Engineer: The target is a DUF5133 domain-containing protein from Streptomyces.

Target sequence: MVTPLPHVLRALLARHAEACARRLEGDTTASRRALDDAGYTLCVTTGTRSVEEALARADVLLAAARGRHSEGPSPALTSPAAGGGRPAGCPGAGRP

Starting nanobody, numbered sequentially along the chain: EVQLVESGGGLVQPGGSLRLSCAASGRTISNMVVGWFRQAPGQEREFVALIHSIVSLTDYSDSAKGRFTISRDNAKNTVYLQMNSLKPEDTGVYFCAALDLGPGGKDYWGQGTQVTVSS

Structure prediction before any mutation:
Amino acid sequence: MVTPLPHVLRALLARHAEACARRLEGDTTASRRALDDAGYTLCVTTGTRSVEEALARADVLLAAARGRHSEGPSPALTSPAAGGGRPAGCPGAGRP
Amino acid sequence: EVQLVESGGGLVQPGGSLRLSCAASGRTISNMVVGWFRQAPGQEREFVALIHSIVSLTDYSDSAKGRFTISRDNAKNTVYLQMNSLKPEDTGVYFCAALDLGPGGKDYWGQGTQVTVSS
């Protein structure tokens, strides 16, 4: 899969954080849907099967982008290209 | 199954600083989103600041921007709120909340710590 650009990934993470804040402020159909949609987009963009995995991969990708100038190589990012399916651990699996 | 305990509140003069702590037990909160909320007497609880526990992304209310800083120490299973340039309108009970991002999406709340800013 194509590795997402860092600025795209940061924008998706910001959207997810905003949805989390709204969900904590009030547990409504709208806040749940926004959180589910933001989580699903993270999963699709990172090629992962759960929001937890998506966040871990995003953290690795952003750290690699920051450390590129003076850090040794970090080639461990190449293994996860298994699929873009919607596993049970990603929110919005039942929604297009 | 997560217990959150806030501490560090107190009485402070305008312009002063306080550091709030939200210590978690039961489970690690490193994979949870953690936020601070506050409630003044007679008002609705309002958002102050939020941090992703595994991704160092933060968000702040307009009233908190530039004065408050949220941070985390995953080794201590604790989230902090550094509050500077405090104003009387910052007075209230400050609550820590954590949102589990796994299936079921359960949220957890502390009991709050009182912050009073008065001359």

Analyst: Every structure and change in binding here is a prediction, not a measurement.

Engineer: Binder Asp59 sits near target Glu18, while Gly105's backbone hydrogen-bonds to target Arg23 and Asp107 salt-bridges it. What does p.Asp59Thr + p.Gly105His + p.Asp107Lys do to affinity?

Analyst: Predicted affinity holds steady, so the starting sequence remains the template, our best so far. Thr59 removes a like-charge pairing and His105 reaches target Leu35, perhaps offsetting Lys107's positive charge beside Arg23.

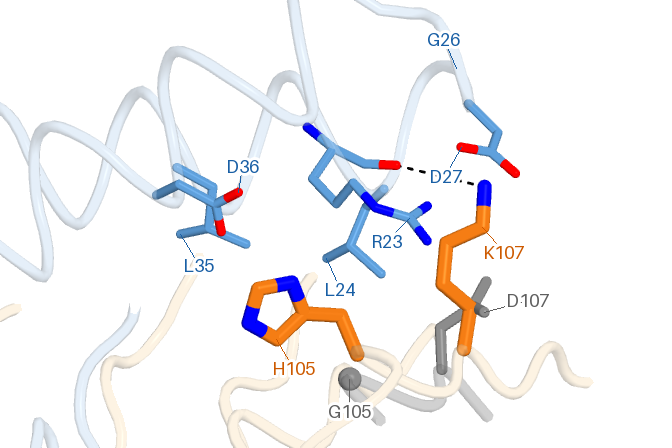
Swaps p.Asp107Lys and p.Gly105His near target Arg23, Leu24 and Leu35, with old side chains gray, new ones orange and target residues blue. Only one of the repeated predictions is pictured each time, with dashes for its possible hydrogen bonds; the description keeps to bonds found in a majority of the models.

Engineer: In CDR3, Ala97 touches target Leu24, and Leu99 lies against target Cys20, Arg23 and Leu24. Explain what p.Ala97Ser + p.Leu99Met does to binding.

Analyst: It leaves modelled binding unchanged. Ser97 only grazes Leu24, but Met99 keeps leucine's partners and adds target Leu35. A long hydrophobic side chain seems an adequate substitute.

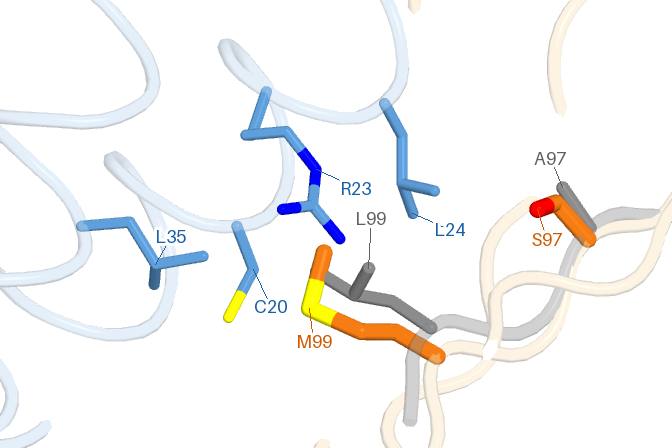
Swaps p.Leu99Met and p.Ala97Ser near target Cys20, Arg23, Leu24 and Leu35.

Engineer: Binder Asn31 hydrogen-bonds to target Glu52, and Ile54 rests on target Leu55 and Ala56. Does p.Asn31Ala + p.Ile54Tyr + p.Leu99Gln make a better binder?

Analyst: No, a worse one, by prediction. Tyr54 takes over bonding to Glu52, but Gln99 loses target Arg23 and brings a polar amide to a greasy patch, a plausible cost.

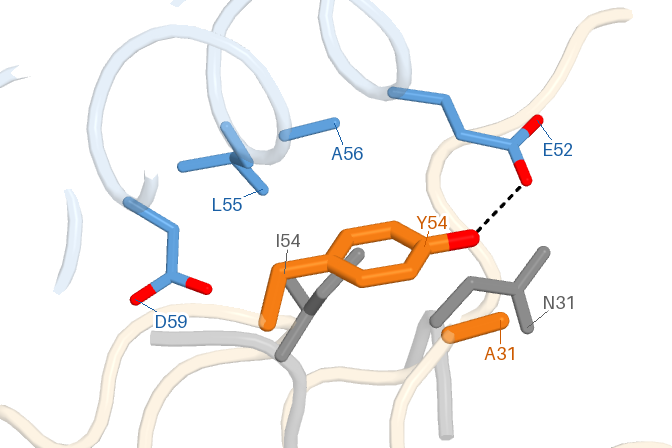
Swaps p.Ile54Tyr and p.Asn31Ala near target Glu52, Leu55 and Ala56.

Engineer: Take the binder residues facing target Glu52 and Glu18 again. Does p.Asn31Pro + p.Asp59Asn give better affinity than the template?

Analyst: No, about equal predicted affinity. Pro31 leaves the target, while neutral Asn59 touches target Ala17. Either both swaps matter little or they cancel.

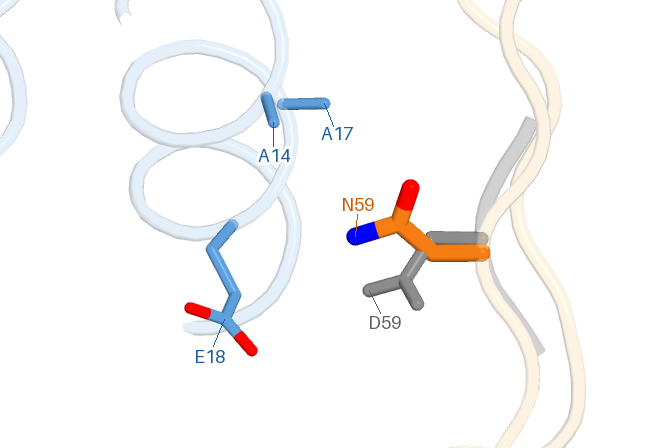
Swap p.Asp59Asn near target Ala14, Ala17 and Glu18.

Engineer: Binder Leu57 touches target Leu13, and Leu101 touches target His16 and Val51. What would you anticipate from p.Leu57Thr + p.Leu99Ala + p.Leu101Ile?

Analyst: A decline in computed binding. Thr57 keeps its contact and Ile101 trades His16 for target Leu55. Ala99 reaches only target Leu24, probably leaving a gap.

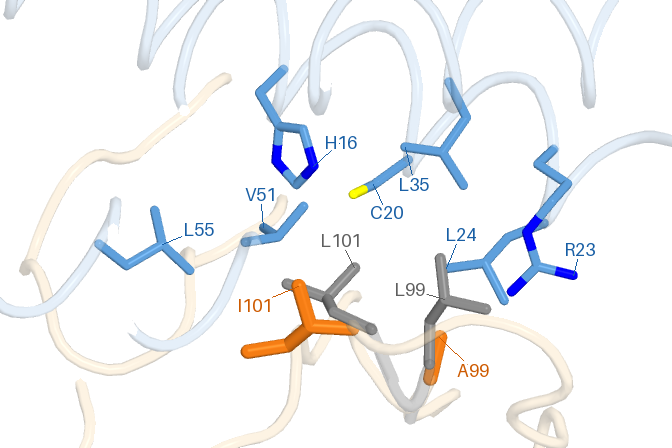
Swaps p.Leu101Ile and p.Leu99Ala near target His16, Cys20, Leu24 and Val51.

Engineer: Leu50 in CDR2 covers target Ala17, Cys20 and Ala21. What does p.Leu50Phe + p.Leu99Ala + p.Leu101Asn do to affinity?

Analyst: It lowers predicted affinity sharply. Phe50 trades Cys20 for target Glu18, Ala99 retains only Cys20, and Asn101 only target Val51. Losing all three leucines likely spoils the hydrophobic fit.

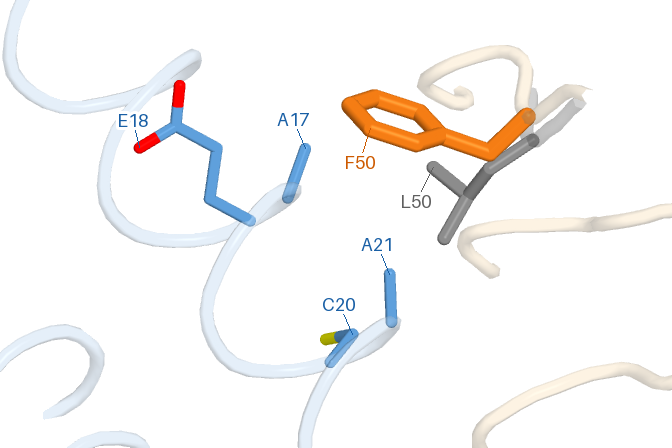
Swap p.Leu50Phe near target Ala17, Glu18, Cys20 and Ala21.

Engineer: Binder Val55 skims target Leu13, Leu55 and Asp59, and Asp107 pairs with target Arg23. Explain what p.Val55Ile + p.Asp107Tyr does.

Analyst: It greatly impairs modelled binding. Ile55 gains packing, and Tyr107 lies on target Arg23 and Leu24 without a salt bridge. The earlier lysine design tolerated losing that bridge, so altered fit may contribute: binder Leu99 also loses Arg23.

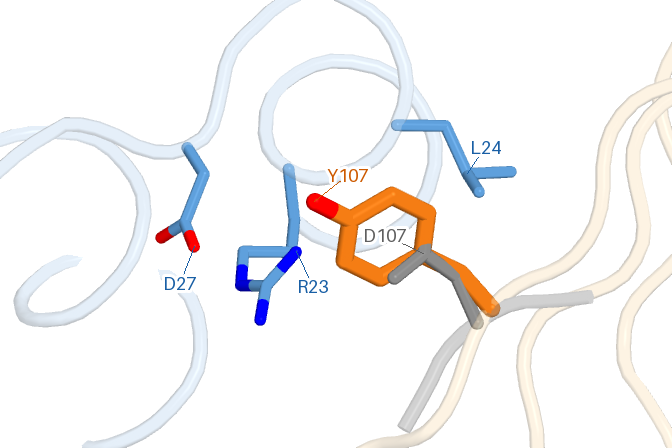
Swap p.Asp107Tyr near target Arg23, Leu24 and Asp27.

Engineer: Binder Leu50, Ala97 and Asp107 all meet the target helix spanning Ala17 to Leu24. Does p.Leu50Phe + p.Ala97Lys + p.Asp107Asn make a better binder?

Analyst: No, it's predicted to be far worse. Lys97 bonds to target Leu24's backbone, but Asn107 loses the salt bridge, and framework residues Phe47 and Trp109 lose their contacts. The bulkier side chains may prop the surfaces apart.

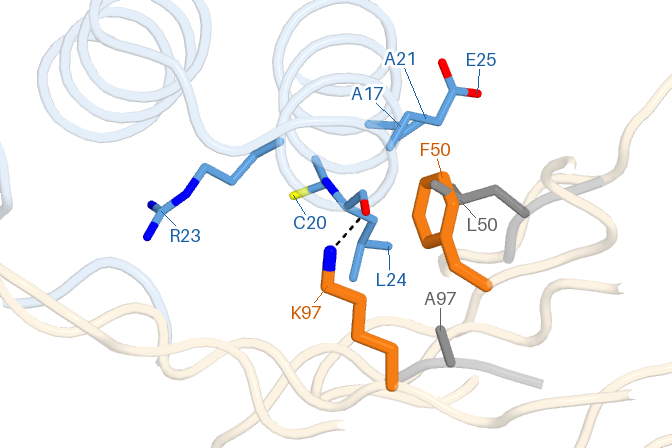
Swaps p.Leu50Phe and p.Ala97Lys near target Ala17, Ala21 and Leu24.

Engineer: Binder Leu50 and Ile54 pack on separate target helices. Does p.Leu50Pro + p.Ile54Arg + p.Asp107Glu give better affinity than the template?

Analyst: No, much poorer predicted affinity. Glu107 preserves the salt bridge, but Pro50 hardly reaches target Ala17 and Arg54 loses target Leu55. Lost packing is the likely cause, and proline may distort the strand.

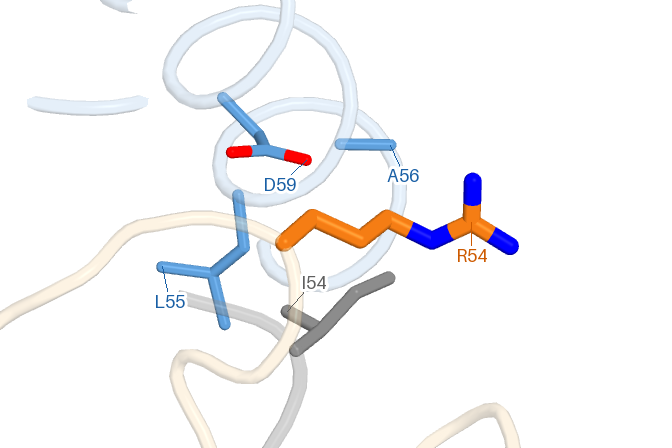
Swap p.Ile54Arg near target Leu55, Ala56 and Asp59.

Engineer: Binder Ser53 and Gly102 have no stable contacts, and Leu57 touches only target Leu13. What would you anticipate from p.Ser53Leu + p.Leu57Phe + p.Gly102Ser?

Analyst: Essentially no predicted change. Leu53 and Ser102 stay clear of the target. Phe57 adds target Ala14, but binder Leu50 loses target Cys20 and Ala21, possibly cancelling that gain.

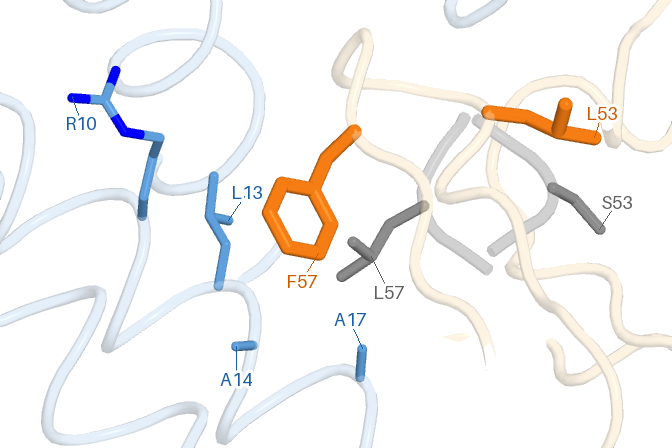
Swaps p.Leu57Phe and p.Ser53Leu with target Arg10, Leu13, Ala14 and Ala17.

Engineer: Binder Leu99, Gly105 and Asp107 all contact target Arg23. What does p.Leu99Lys + p.Gly105Arg + p.Asp107Thr do to affinity?

Analyst: Predicted affinity drops steeply, and the binder has no reliable placement from which to read contacts. Adding two positive charges and removing a negative one near an arginine plausibly causes repulsion.

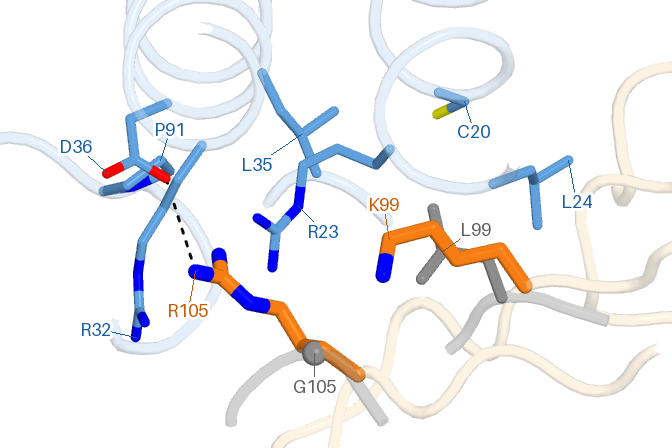
Swaps p.Leu99Lys and p.Gly105Arg with target Arg23, Leu24, Arg32 and Asp36.

Engineer: Binder Leu57 still meets target Leu13, with Leu99 and Asp107 at target Arg23. Explain what p.Leu57Ala + p.Leu99Ile + p.Asp107Ser does.

Analyst: It severely impairs computed binding. Ile99 keeps leucine's partners, but Ala57 falls short of the target and Ser107 gives up the salt bridge. Those two losses together may explain it.

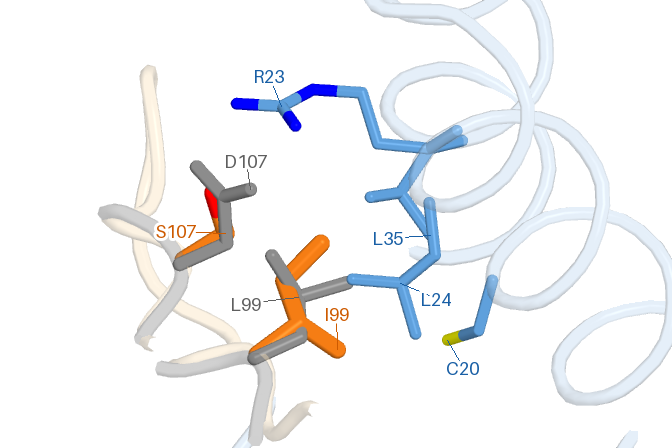
Swaps p.Leu99Ile and p.Asp107Ser near target Cys20, Arg23 and Leu24.

Engineer: Binder His52 hydrogen-bonds to target His16 and touches target Ala17 and Leu55. Gly105 offers only backbone. Does p.His52Leu + p.Gly105Tyr make a better binder?

Analyst: Yes, it's predicted to, and this becomes the template. Leu52 sits on target Leu13 and Ala17. Tyr105 keeps the backbone bond, packs against target Arg32, Leu35 and Asp36, and hydrogen-bonds to Asp36. Its ring and hydroxyl seem suited to that mixed surface, though neither swap is tested alone.

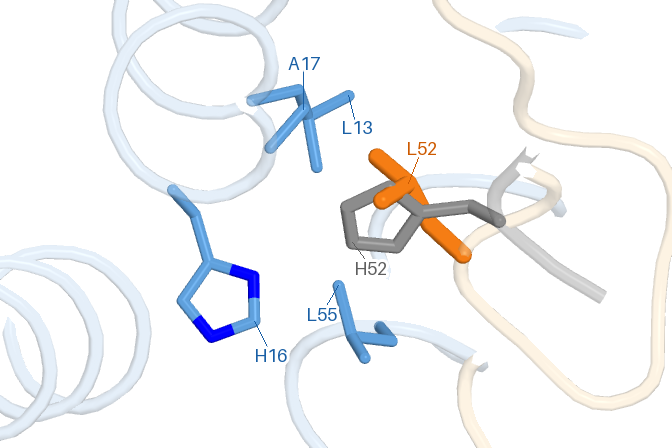
Swap p.His52Leu near target Leu13, His16, Ala17 and Leu55.

Engineer: Binder Asp59 now touches target Ala17, and Leu99 keeps its usual partners. Does p.Asp59Phe + p.Leu99Thr + p.Tyr105Lys give better affinity than this template?

Analyst: No, poorer modelled affinity. Phe59 still touches Ala17, Thr99 hydrogen-bonds to target Arg23, and Lys105 salt-bridges target Asp36 and touches Pro91. These polar links apparently can't replace the leucine and tyrosine packing.

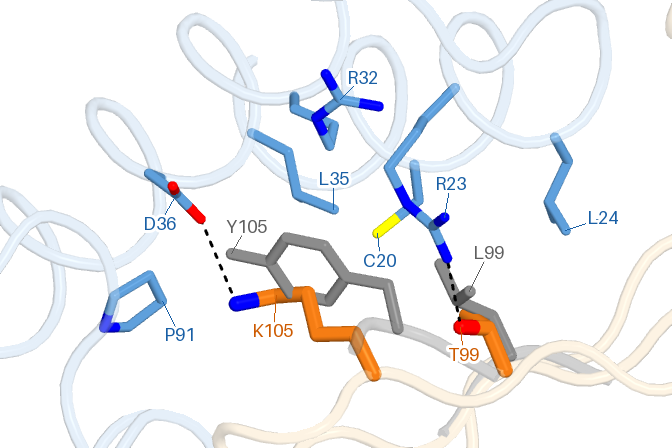
Swaps p.Tyr105Lys and p.Leu99Thr near target Arg23, Asp36 and Pro91.

Engineer: Binder Leu57 now touches target Leu13, Leu55 and Asp59, while Gly102 and Lys106 have no lasting contacts. What would you anticipate from p.Leu57Phe + p.Gly102Ser + p.Lys106Arg?

Analyst: A predicted improvement, and the template takes all three. Ser102 and Arg106 remain off the target. Phe57 spreads over target Leu13, Ala14 and Ala17, and binder Leu50 regains target Cys20. Small alanines may leave room for the ring, but the earlier Phe57 design gained nothing, so context seems to matter.

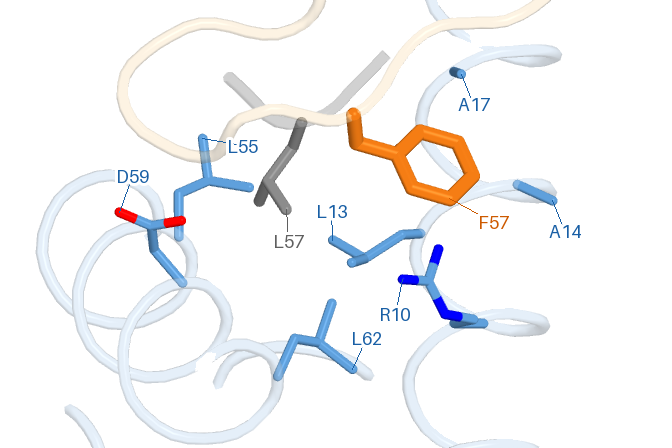
Swap p.Leu57Phe near target Leu13, Ala14, Ala17 and Leu55.

Engineer: In CDR1, Met32 makes no steady contact and Val33 touches target Cys20. Ser56 in CDR2 brushes target Asp59. What does p.Met32Asp + p.Val33Ala + p.Ser56Gly do to affinity?

Analyst: It raises predicted affinity, so the template takes these too. Ala33 keeps Cys20, while Asp32 and Gly56 don't engage the target. Binder Phe57 gains target Arg10, but other contacts disappear, and the gain has no clear explanation.

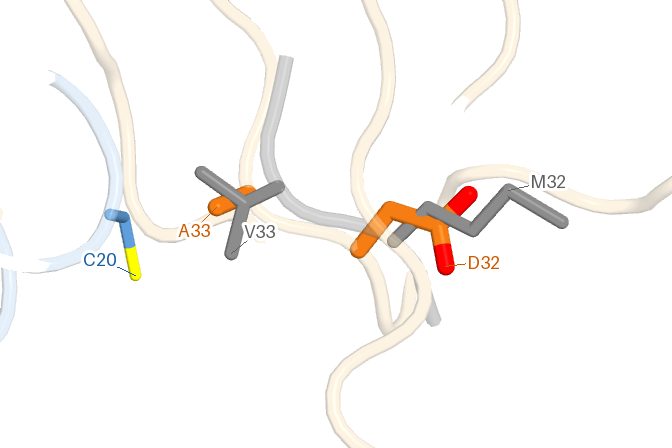
Swaps p.Val33Ala and p.Met32Asp with target Cys20.

Engineer: Binder Asn31 grazes target Glu52, Ile54 packs against target Glu52, Leu55 and Ala56, and binder Asp59 skims target Ala17 and Glu18. Explain what p.Asn31Ile + p.Ile54Glu + p.Asp59Glu does.

Analyst: It strongly impairs predicted binding. Ile31 makes no contact, Glu54 lands beside target Glu52, and Glu59 beside target Glu18. Repulsion between acids is the likely penalty.

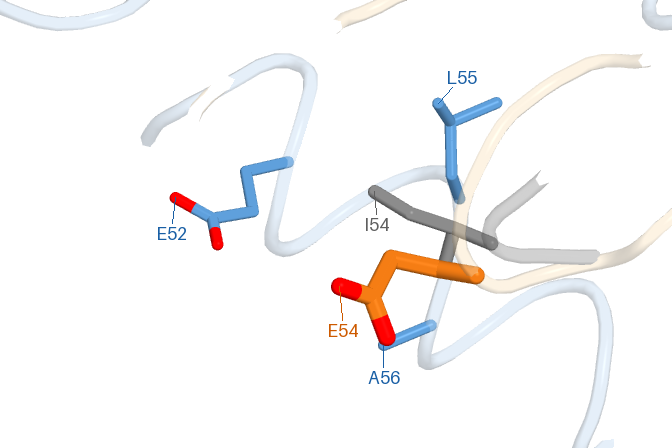
Swap p.Ile54Glu near target Glu52, Leu55 and Ala56.

Engineer: Binder Leu52 now touches only target Ala17, with Ile54 as before. Does p.Leu52Phe + p.Ile54Lys make a better binder?

Analyst: No, a worse one in the prediction. Phe52 adds target Leu13, His16, Cys20 and Leu55, but binder Leu50, Val55 and Phe57 each lose a contact, suggesting crowding. Lys54 forms no salt bridge with target Glu52.

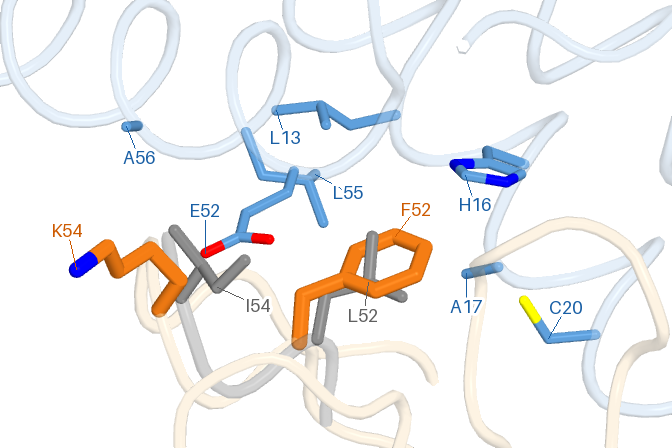
Swaps p.Leu52Phe and p.Ile54Lys near target His16, Ala17, Glu52 and Leu55.

Engineer: Binder Val55 now nestles against target Leu13, Leu55, Ala58 and Asp59, while Leu50 and Ile54 keep their packing. Does p.Leu50Gly + p.Ile54Phe + p.Val55Phe give better affinity than the template?

Analyst: No, far poorer computed affinity. Gly50 loses the target, Phe54 scarcely touches it, and Phe55 holds only target Asp59, through packing and a backbone bond. Glycine probably leaves a hole, while the rings seem too large.

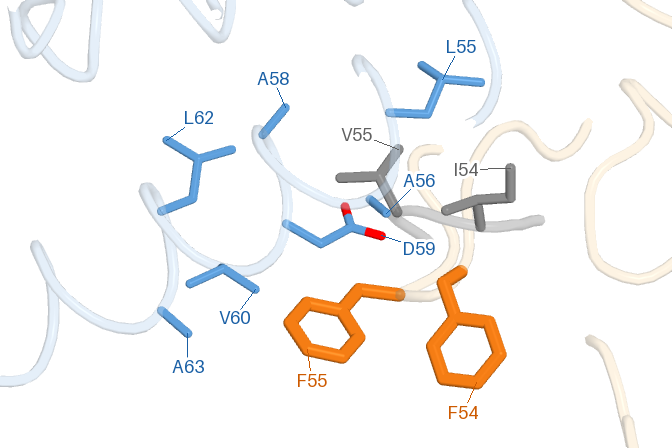
Swaps p.Val55Phe and p.Ile54Phe near target Leu55, Ala56, Ala58 and Asp59.

Engineer: Which design is best overall?

Analyst: The current template, predicted to bind far better than the start, with a confidently modelled interface. It carries p.Met32Asp + p.Val33Ala + p.His52Leu + p.Ser56Gly + p.Leu57Phe + p.Gly102Ser + p.Gly105Tyr + p.Lys106Arg.

Final sequence: EVQLVESGGGLVQPGGSLRLSCAASGRTISNDAVGWFRQAPGQEREFVALILSIVGFTDYSDSAKGRFTISRDNAKNTVYLQMNSLKPEDTGVYFCAALDLSPGYRDYWGQGTQVTVSS

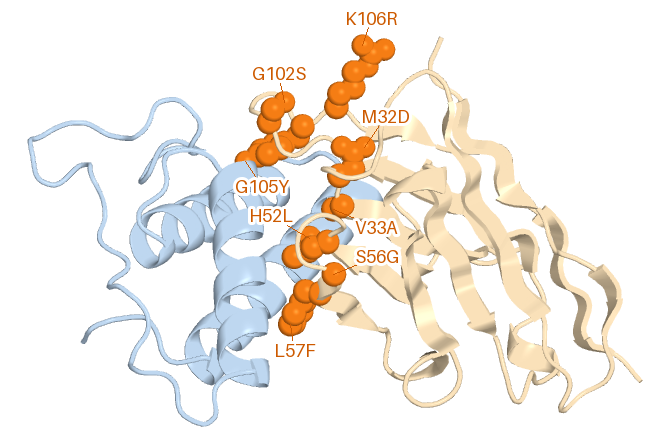
The final complex, with the target pale blue, the binder pale orange and side chains differing from the start as orange spheres.

Engineer: What does this target want from a binder?

Analyst: The predictions favor close hydrophobic packing along the target helix from Leu13 to Leu24, though swaps always come in groups, so individual roles are inferred. On the binder, that means leucine at 50 and 52, leucine or methionine at 99, a small residue at 97, and framework Phe37, Phe47 and Trp109 in place.

They also favor compact binder Ile54 and Val55 against target Leu55, Leu101 against target His16 and Val51, and aromatics at the edges: Phe57 over target Leu13 and Ala14, and Tyr105 at target Leu35 and Asp36. Binder Asp107 is best kept for target Arg23, although one design tolerates its loss.

Avoid short or polar residues at binder 99, bulk or gaps at 50, rings or charges at 54, added acids facing target Glu18 or Glu52, and clustered positive charges near target Arg23.